# Side-chain swaps in a nanobody against a pentapeptide repeat protein

The starting design was a 125-residue nanobody that sat against the N-terminal part of a pentapeptide repeat protein from Oscillatoriales.

Target sequence: MKANGSKKSFFINLKGADLTNANLAGINLGKADLEHAIFEGANLQDADFSQVRNLRVSQIKQAVNWQSARYHQSLQQELGIANY

Starting design: QVQLVESGGGSVQAGGSLRLSCAASGKTLHSYRVGWFRQAPGKEREGVAALLPALGSTYYADSVKGRFTVSLDNAKNTVYLQMNSLKPEDTALYYCAAKRNSALLTIDEDKYDYWGQGTQVTVSA

Folding the sequences together gives this model.
């Protein structure tokens, strides 16, 4: 029936997720949908958000160490940070 | 890169408990997906459990759900697999594995980059 039925993969649903004070240092969330996710106090040191969807400046600035994370080019421009 | 070393295997009677450890060096595991796999003699390696420490998310194979618990001790940079209510069919060589930067919870071994050497668990009837 299924070619790989014993192997399961699924993305974590992070839409609306409460990530308050979460330690997200070094994390890469891939193409996760972060619409309405709460980042208040979350540590974004060196995180990679370059492929995530629906992330807004207002969410990012509630976090700590957000300047060191990677973002999609349009979001970098809104945040006023370098393209690196 | 990250190096993984499993320990804590051994022999136990059915119904018993063991805790496996997967100690990591090189990088901290908090931003990694960590998985536990097992391979019984003559069988393909199968996924047992997965943990995304930064997100607090876990997944367990149906065969171990409710009996096994995965956790991370950040201070020791060590992932544990607590195995309770062990059955003879849990007998296997157990491996830990890791992949950096994932929001994907998976027990698909092809989605892991770093592997330990394995630790043997033997459960007698």
């Amino acid at each position: 029936m299924k070619a790989n039925g014993s192997k399961k993969s699924f993305f974590i649903n992070l839409k609306g997720a409460d990530l308050t004070n979460a330690n997200l240092a070094g994390i890469n969330l891939g193409k996760a949908d972060l619409e309405h996710a709460i980042f208040e106090g979350a540590n974004l040191q060196d995180a990679d958000f370059s492929q995530v969807r629906n992330l807004r400046v207002s969410q990012i600035k509630q976090a700590v160490n957000w300047q060191s994370a990677r973002y999609h080019q349009s979001l970098q421009q809104e945040l006023g940070i370098a393209n690196y | 890169q990250v190096q993984l070393v499993e320990s804590g295997g051994g022999s136990v009677q059915a119904g018993g408990s063991l805790r496996l450890s997967c100690a990591a060096s090189g990088k901290t595991l908090h931003s990694y997906r960590v998985g536990w796999f097992r391979q019984a003699p003559g069988k393909e390696r199968e996924g047992v459990a997965a943990l995304l420490p930064a997100l607090g998310s876990t997944y367990y194979a149906d065969s171990v759900k409710g009996r096994f618990t995965v956790s991370l001790d950040n201070a020791k940079n060590t992932v544990y697999l607590q195995m309770n209510s062990l059955k003879p069919e849990d007998t296997a060589l157990y491996y830990c594995a890791a992949k950096r930067n994932s929001a994907l919870l998976t027990i698909d071994e092809d989605k892991y980059d770093y592997w330990g050497q394995g630790t043997q668990v033997t459960v007698s009837a």

Numbering runs sequentially along each chain and follows no antibody scheme. The binder's CDR3 loop lay alongside a short target strand, where binder Ala103, Leu105 and Ile107 formed backbone hydrogen bonds with target Ile12, Phe10 and Lys8, respectively. CDR2 covered target Phe10, Ile12 and Leu29, and CDR1 met target Asn23.

All structures and outcomes were computed, and none came from an experiment. Each design was built from the best one so far, called the reference, and its swaps were carried forward only if it improved on that reference.

## p.Leu105Met

Binder Leu105 paired with the backbone of target Phe10 and rested against Phe10 and Ile12. With p.Leu105Met, the binder was predicted to bind more tightly, and this design became the reference. Methionine made the same contacts, so they did not explain the gain, though its flexible, unbranched chain may have fitted the hydrophobic pair better.

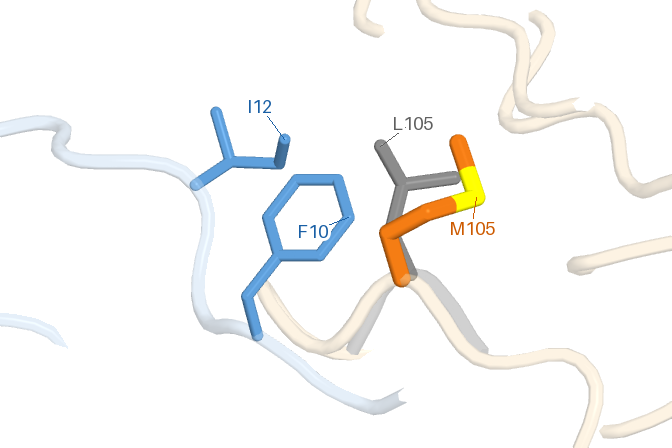
The p.Leu105Met swap beside target Phe10 and Ile12, with the old side chain gray, the new one orange and target residues blue. Dashes in these pictures mark polar contacts in a single prediction; some don't hold up in repeat predictions, and the text doesn't count them.

## p.His30Tyr

In CDR1, His30 lay against target Asn23 and hydrogen-bonded to its backbone. With p.His30Tyr, the modelled complex seemed just as tightly bound. Tyrosine kept the packing but lost the hydrogen bond, suggesting that this bond contributed little or that the larger ring compensated.

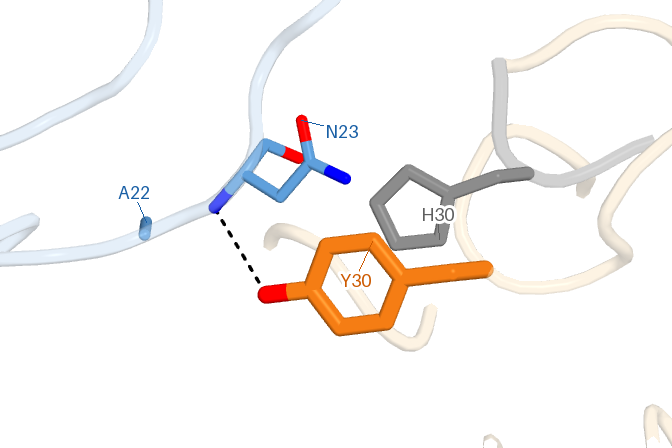
The p.His30Tyr swap near target Ala22 and Asn23.

## p.Ser57Arg, p.Ser102Arg and p.Leu104Arg

Binder Ser57 and Ser102 grazed target Ile12 and Asn28, respectively, while binder Leu104 covered target Ser9, Phe10 and Phe11. Compared with the reference, the binder carrying three new arginines showed essentially no change in predicted affinity. Arg57 leaned on target Ile12, Arg102 made only glancing contacts, and Arg104 touched target Phe11 and hydrogen-bonded to Ser9. Gains and losses may have cancelled.

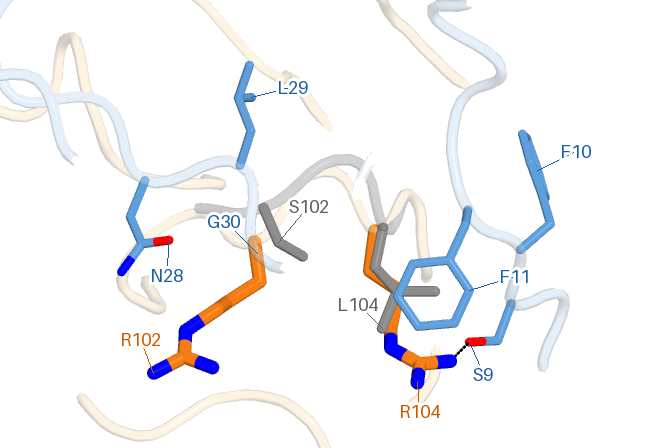
The p.Leu104Arg and p.Ser102Arg swaps with target Ser9 to Phe11 and Asn28 to Gly30.

## p.Leu52Tyr

Leu52 of CDR2 only just reached target Ile12. The p.Leu52Tyr variant was computed to be neither stronger nor weaker than the reference. Tyrosine met Ile12 more fully, and binder Ser31 and Asn101 gained contacts with target Ile27 and Asn28, respectively, with no evident benefit.

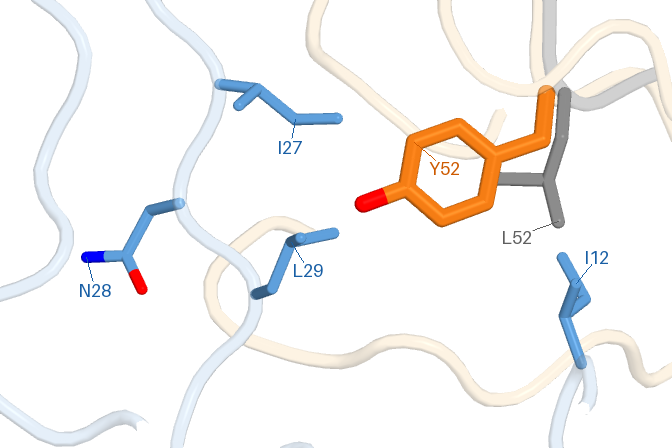
The p.Leu52Tyr swap with target Ile12 and Ile27 to Leu29.

## p.Leu55Pro, p.Tyr59Lys and p.Leu104Tyr

In CDR2, Leu55 touched target Ile12, Leu14 and Ile27, and Tyr59 touched target Lys8 and Phe10. Binder Leu104 lay along the target strand. With all three swapped, predicted binding deteriorated sharply, and the binder could not be placed reliably. Disrupted hydrophobic packing was a plausible cause, but no single swap could be blamed.

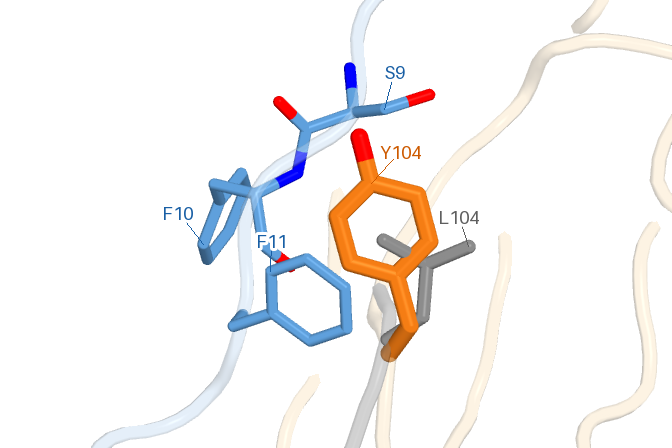
The p.Leu104Tyr swap, laid onto the reference pose, with target Ser9, Phe10 and Phe11.

## p.Thr106Phe

Thr106 of CDR3 sat against target Ser9 and hydrogen-bonded to both Ser9 and the Lys8 backbone. Introduced into this binder, p.Thr106Phe was a major setback for predicted binding. No dependable pose emerged. Phenylalanine lacks a hydroxyl and is much bulkier, so it probably both removed hydrogen bonds and crowded the paired strands.

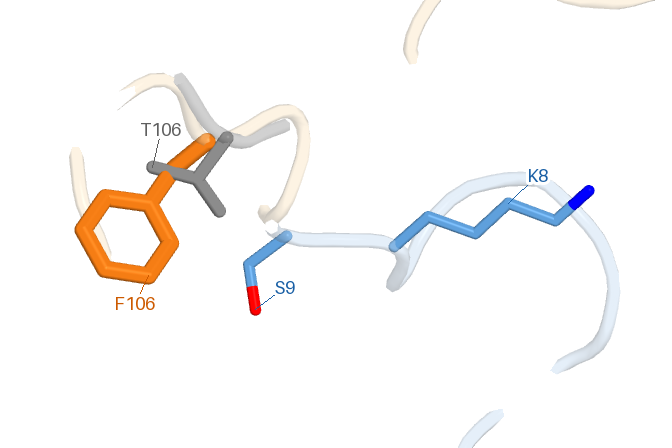
The p.Thr106Phe swap beside target Lys8 and Ser9.

## p.Arg100Tyr

Arg100 of CDR3 brushed target Gly26. With p.Arg100Tyr, the modelled binder appeared to hold the target just as tightly. Tyrosine hydrogen-bonded to the Gly26 backbone and rested on target Asn28, but these loop contacts apparently added little.

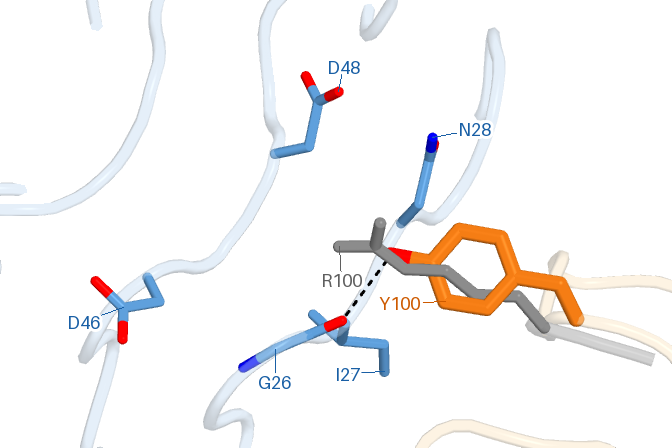
The p.Arg100Tyr swap with target Gly26 to Asn28, Asp46 and Asp48.

## p.Asp108Pro

Asp108 of CDR3 lay against target Lys7 and formed a salt bridge with it. With p.Asp108Pro, the predicted complex seemed far more loosely bound, and its arrangement was uncertain. Proline removed the charge, but it also restricts the backbone and lacks an amide hydrogen, which may have distorted the adjoining strand pairing.

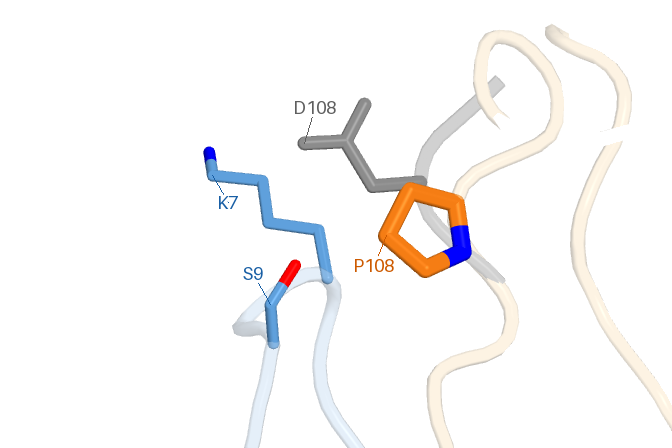
The p.Asp108Pro swap near target Lys7 and Ser9.

## p.Thr106Trp

This swap replaced binder Thr106, the hydrogen-bonding partner of target Lys8 and Ser9, with tryptophan. Compared with the reference, the binder showed a large loss of predicted affinity and had no trustworthy pose. As with phenylalanine, a large ring seemed ill suited to this small, polar site.

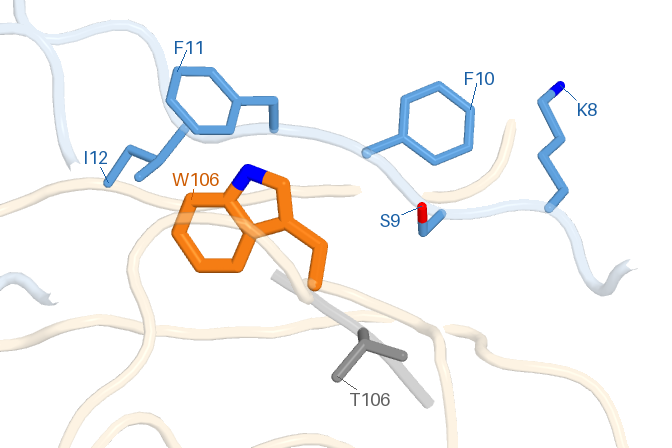
The p.Thr106Trp swap with target Lys8 to Ile12.

## p.Leu55Arg

Binder Leu55 sat among target Ile12, Leu14 and Ile27. The p.Leu55Arg variant was predicted to be much the weaker binder, and its position on the target was unresolved. Placing a long, charged side chain against this hydrophobic patch was probably costly.

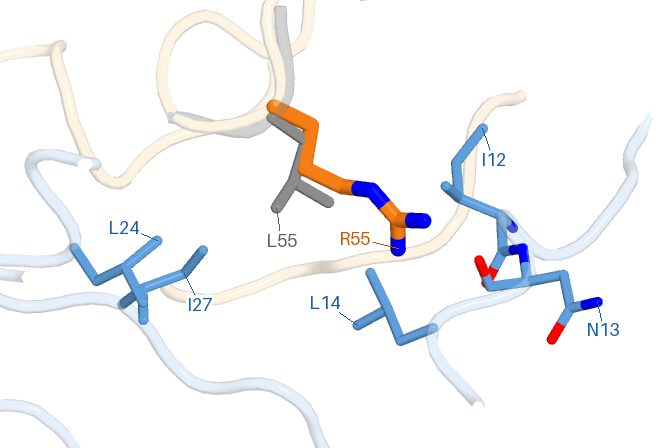
The p.Leu55Arg swap, laid onto the reference pose, with target Ile12 to Leu14, Leu24 and Ile27.

## p.Asn101Lys, p.Ser102Phe and p.Met105Ile

In CDR3, Asn101 touched target Ile27, Ser102 skimmed target Asn28, and Met105 covered target Phe10 and Ile12. With the three swaps, computed binding deteriorated relative to the reference. No reliable pose was available to show which swap mattered.

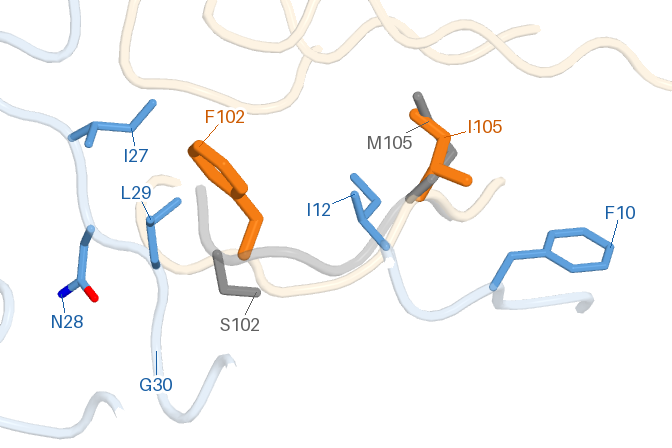
The p.Met105Ile and p.Ser102Phe swaps with target Phe10, Ile12 and Ile27 to Gly30.

## p.Asn101Gln

Binder Asn101 rested on target Ile27. Introduced alone, p.Asn101Gln was a large improvement for predicted binding, and it joined Met105 in the reference. Glutamine still touched Ile27, while binder Ile107 gained packing on target Lys8 and binder Leu104 lost it on target Ser9. The extra methylene may have improved the reach toward Ile27, but the contacts did not explain so large a gain.

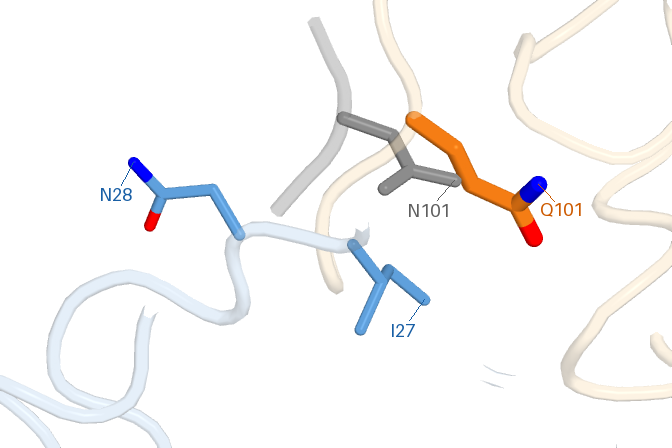
The p.Asn101Gln swap beside target Ile27 and Asn28.

## p.Met105Ile

In the new reference, binder Met105 lay against target Phe10 and paired with its backbone. With p.Met105Ile, the binder was predicted to bind less tightly. Isoleucine kept both interactions and also touched target Ile12, but among other shifts, binder Leu55 lost target Ile12 and Leu29. Branching close to the backbone may have disturbed the neighboring packing.

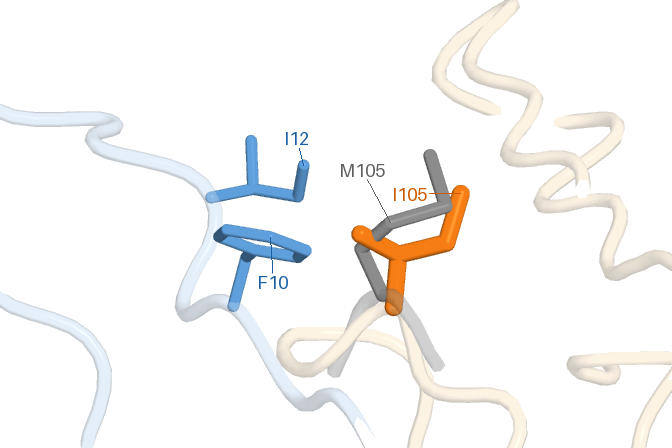
The p.Met105Ile swap beside target Phe10 and Ile12.

## p.Leu52Val

Binder Leu52 now sat against target Ile12. With p.Leu52Val, the modelled complex seemed more loosely bound. Valine still touched Ile12 and contacts were gained elsewhere, leaving the loss unexplained. The shorter side chain may have filled the space less well.

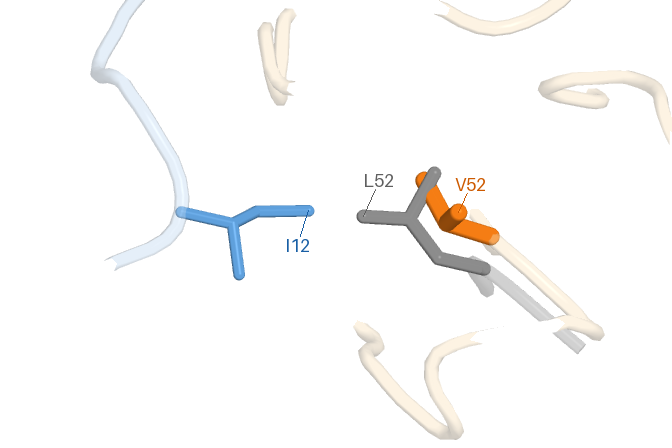
The p.Leu52Val swap beside target Ile12.

## p.Leu104Ile

Binder Leu104 contacted target Phe10 and Phe11. Against the reference, the binder carrying p.Leu104Ile showed a loss of predicted affinity. Isoleucine retained only Phe11, and binder Leu55 and Ile107 lost packing on target Ile12 and Lys8, respectively. Because leucine and isoleucine are isomers, shape was a likelier cause than size.

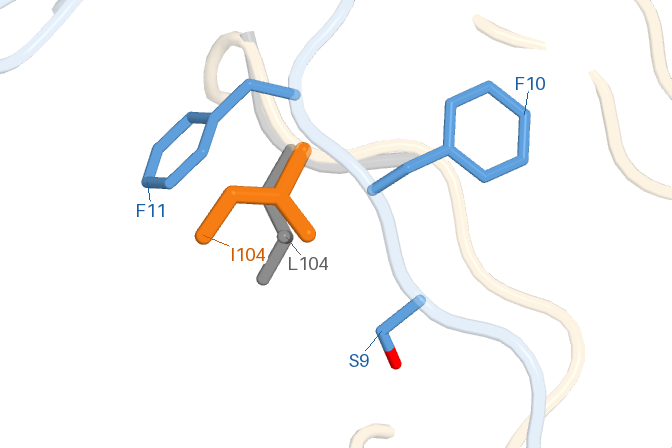
The p.Leu104Ile swap with target Ser9, Phe10 and Phe11.

## p.Asp108Leu

In this reference, binder Asp108 touched target Lys7 without a salt bridge. The p.Asp108Leu variant was computed to be neither stronger nor weaker. Leucine lay against target Lys8 and Ser9 instead, and binder Tyr59 gained a hydrogen bond to the target Lys7 backbone. The charge thus seemed dispensable, pointing to backbone geometry as the likelier problem with proline.

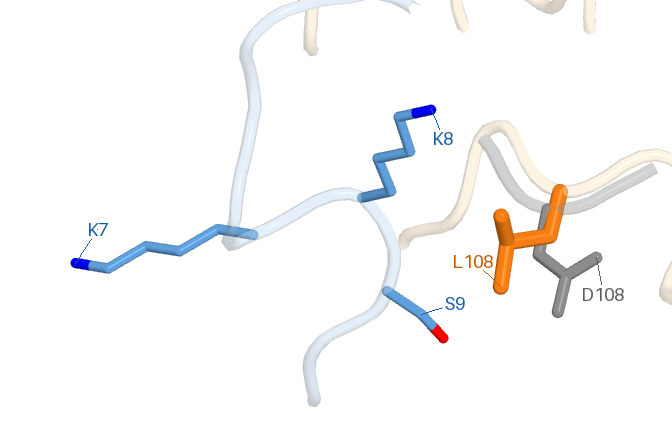
The p.Asp108Leu swap with target Lys7, Lys8 and Ser9.

## p.Leu104Phe

This swap put an aromatic ring where binder Leu104 met target Phe10 and Phe11. Relative to the reference, predicted binding deteriorated. Phenylalanine kept both partners and added target Ser9, but binder Ile107 lost its packing on target Lys8. The ring may have nudged the adjoining stretch of CDR3 out of place.

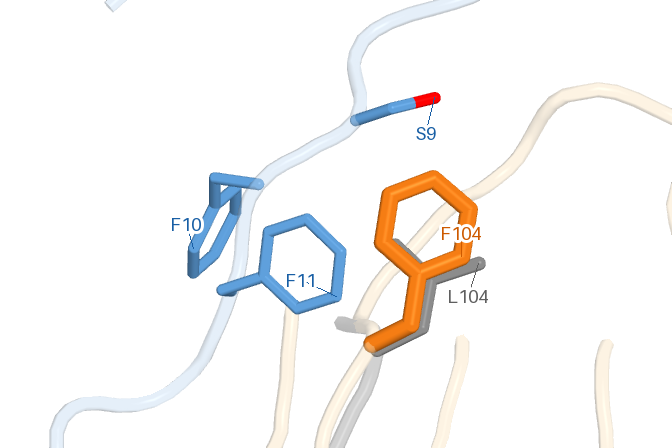
The p.Leu104Phe swap with target Ser9, Phe10 and Phe11.

## p.Leu52Ile, p.Leu55Ala and p.Gln101Phe

Binder Leu52 touched target Ile12, binder Leu55 touched target Ile12, Ile27 and Leu29, and binder Gln101 touched target Ile27. Introduced together, the swaps were an improvement for predicted binding, and all three entered the reference.

The binder shifted on the target. Its Ile52 and Ala55 both met target Ile12, while Phe101 settled among target Leu14, Leu19, Leu24 and Ile27. Binder His30 left target Asn23 and, along with binder Ala54, hydrogen-bonded to the target Asp18 backbone. Binder Ile107 lost its backbone bond to target Lys8. The small alanine may have made room for the ring to reach the hydrophobic cluster, although no design isolated any of these swaps.

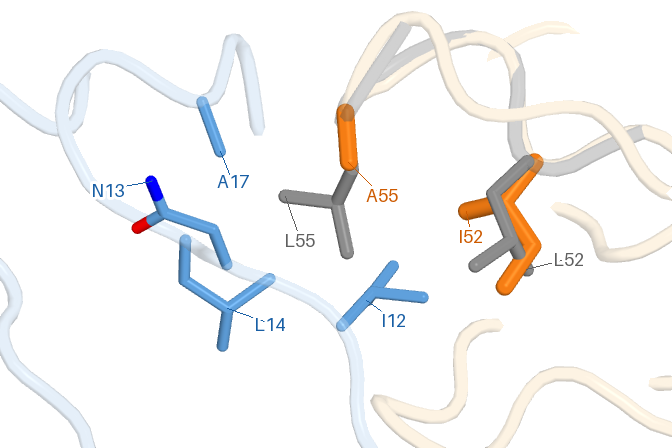
The p.Leu55Ala and p.Leu52Ile swaps with target Ile12 to Leu14 and Ala17, the old binder laid onto the new pose.

## p.Tyr59Pro

Binder Tyr59 rested on target Lys8 and Phe10. With p.Tyr59Pro, the binder was predicted to bind far less tightly, and no credible pose was found. Proline probably removed the aromatic cover of Phe10 and may also have strained the CDR2 backbone.

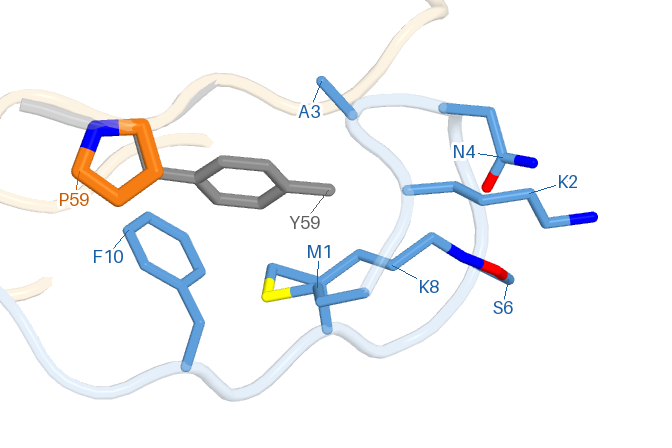
The p.Tyr59Pro swap, laid onto the reference pose, with target residues including Ser6, Lys8 and Phe10.

## The final design and what the predictions favored

The best design carried p.Leu52Ile, p.Leu55Ala, p.Asn101Phe (by way of glutamine) and p.Leu105Met. Its predicted binding was far better than that of the start, and its interface was modelled with confidence.

Final design: QVQLVESGGGSVQAGGSLRLSCAASGKTLHSYRVGWFRQAPGKEREGVAALIPAAGSTYYADSVKGRFTVSLDNAKNTVYLQMNSLKPEDTALYYCAAKRFSALMTIDEDKYDYWGQGTQVTVSA

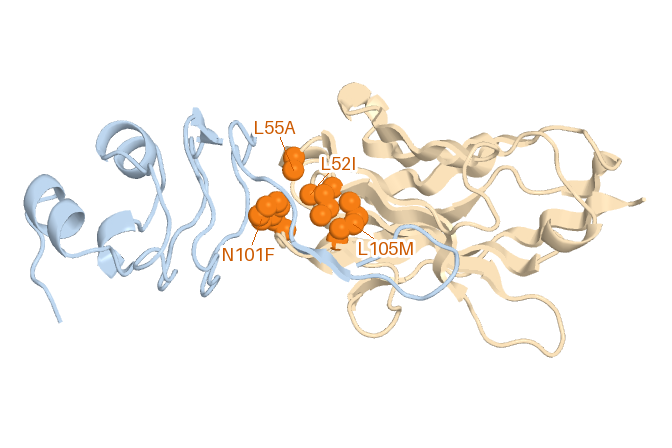
The final complex, with the target pale blue, the binder pale orange and side chains that differ from the start as orange spheres.

The predictions favored a CDR3 that paired with the target backbone, through binder positions 103 and 105 at target Ile12 and Phe10. Along this stretch of the binder, methionine outperformed leucine and isoleucine at 105, and leucine outperformed isoleucine and phenylalanine at 104. Position 106 was best left as a small threonine, hydrogen-bonded to target Ser9.

They also favored covering the target's hydrophobic loop residues. At binder position 101, glutamine was much better than asparagine, and phenylalanine reached target Leu14, Leu19, Leu24 and Ile27 when combined with binder Ile52 and Ala55. Binder Tyr59 remained over target Phe10. Tyrosine at binder positions 30, 52 or 100, or leucine at 108, brought no predicted gain.

The binder swaps that the predictions argued against most strongly were large aromatics at 106, arginine at 55, and proline at 59 or 108, with a smaller penalty for shortening 52 to valine.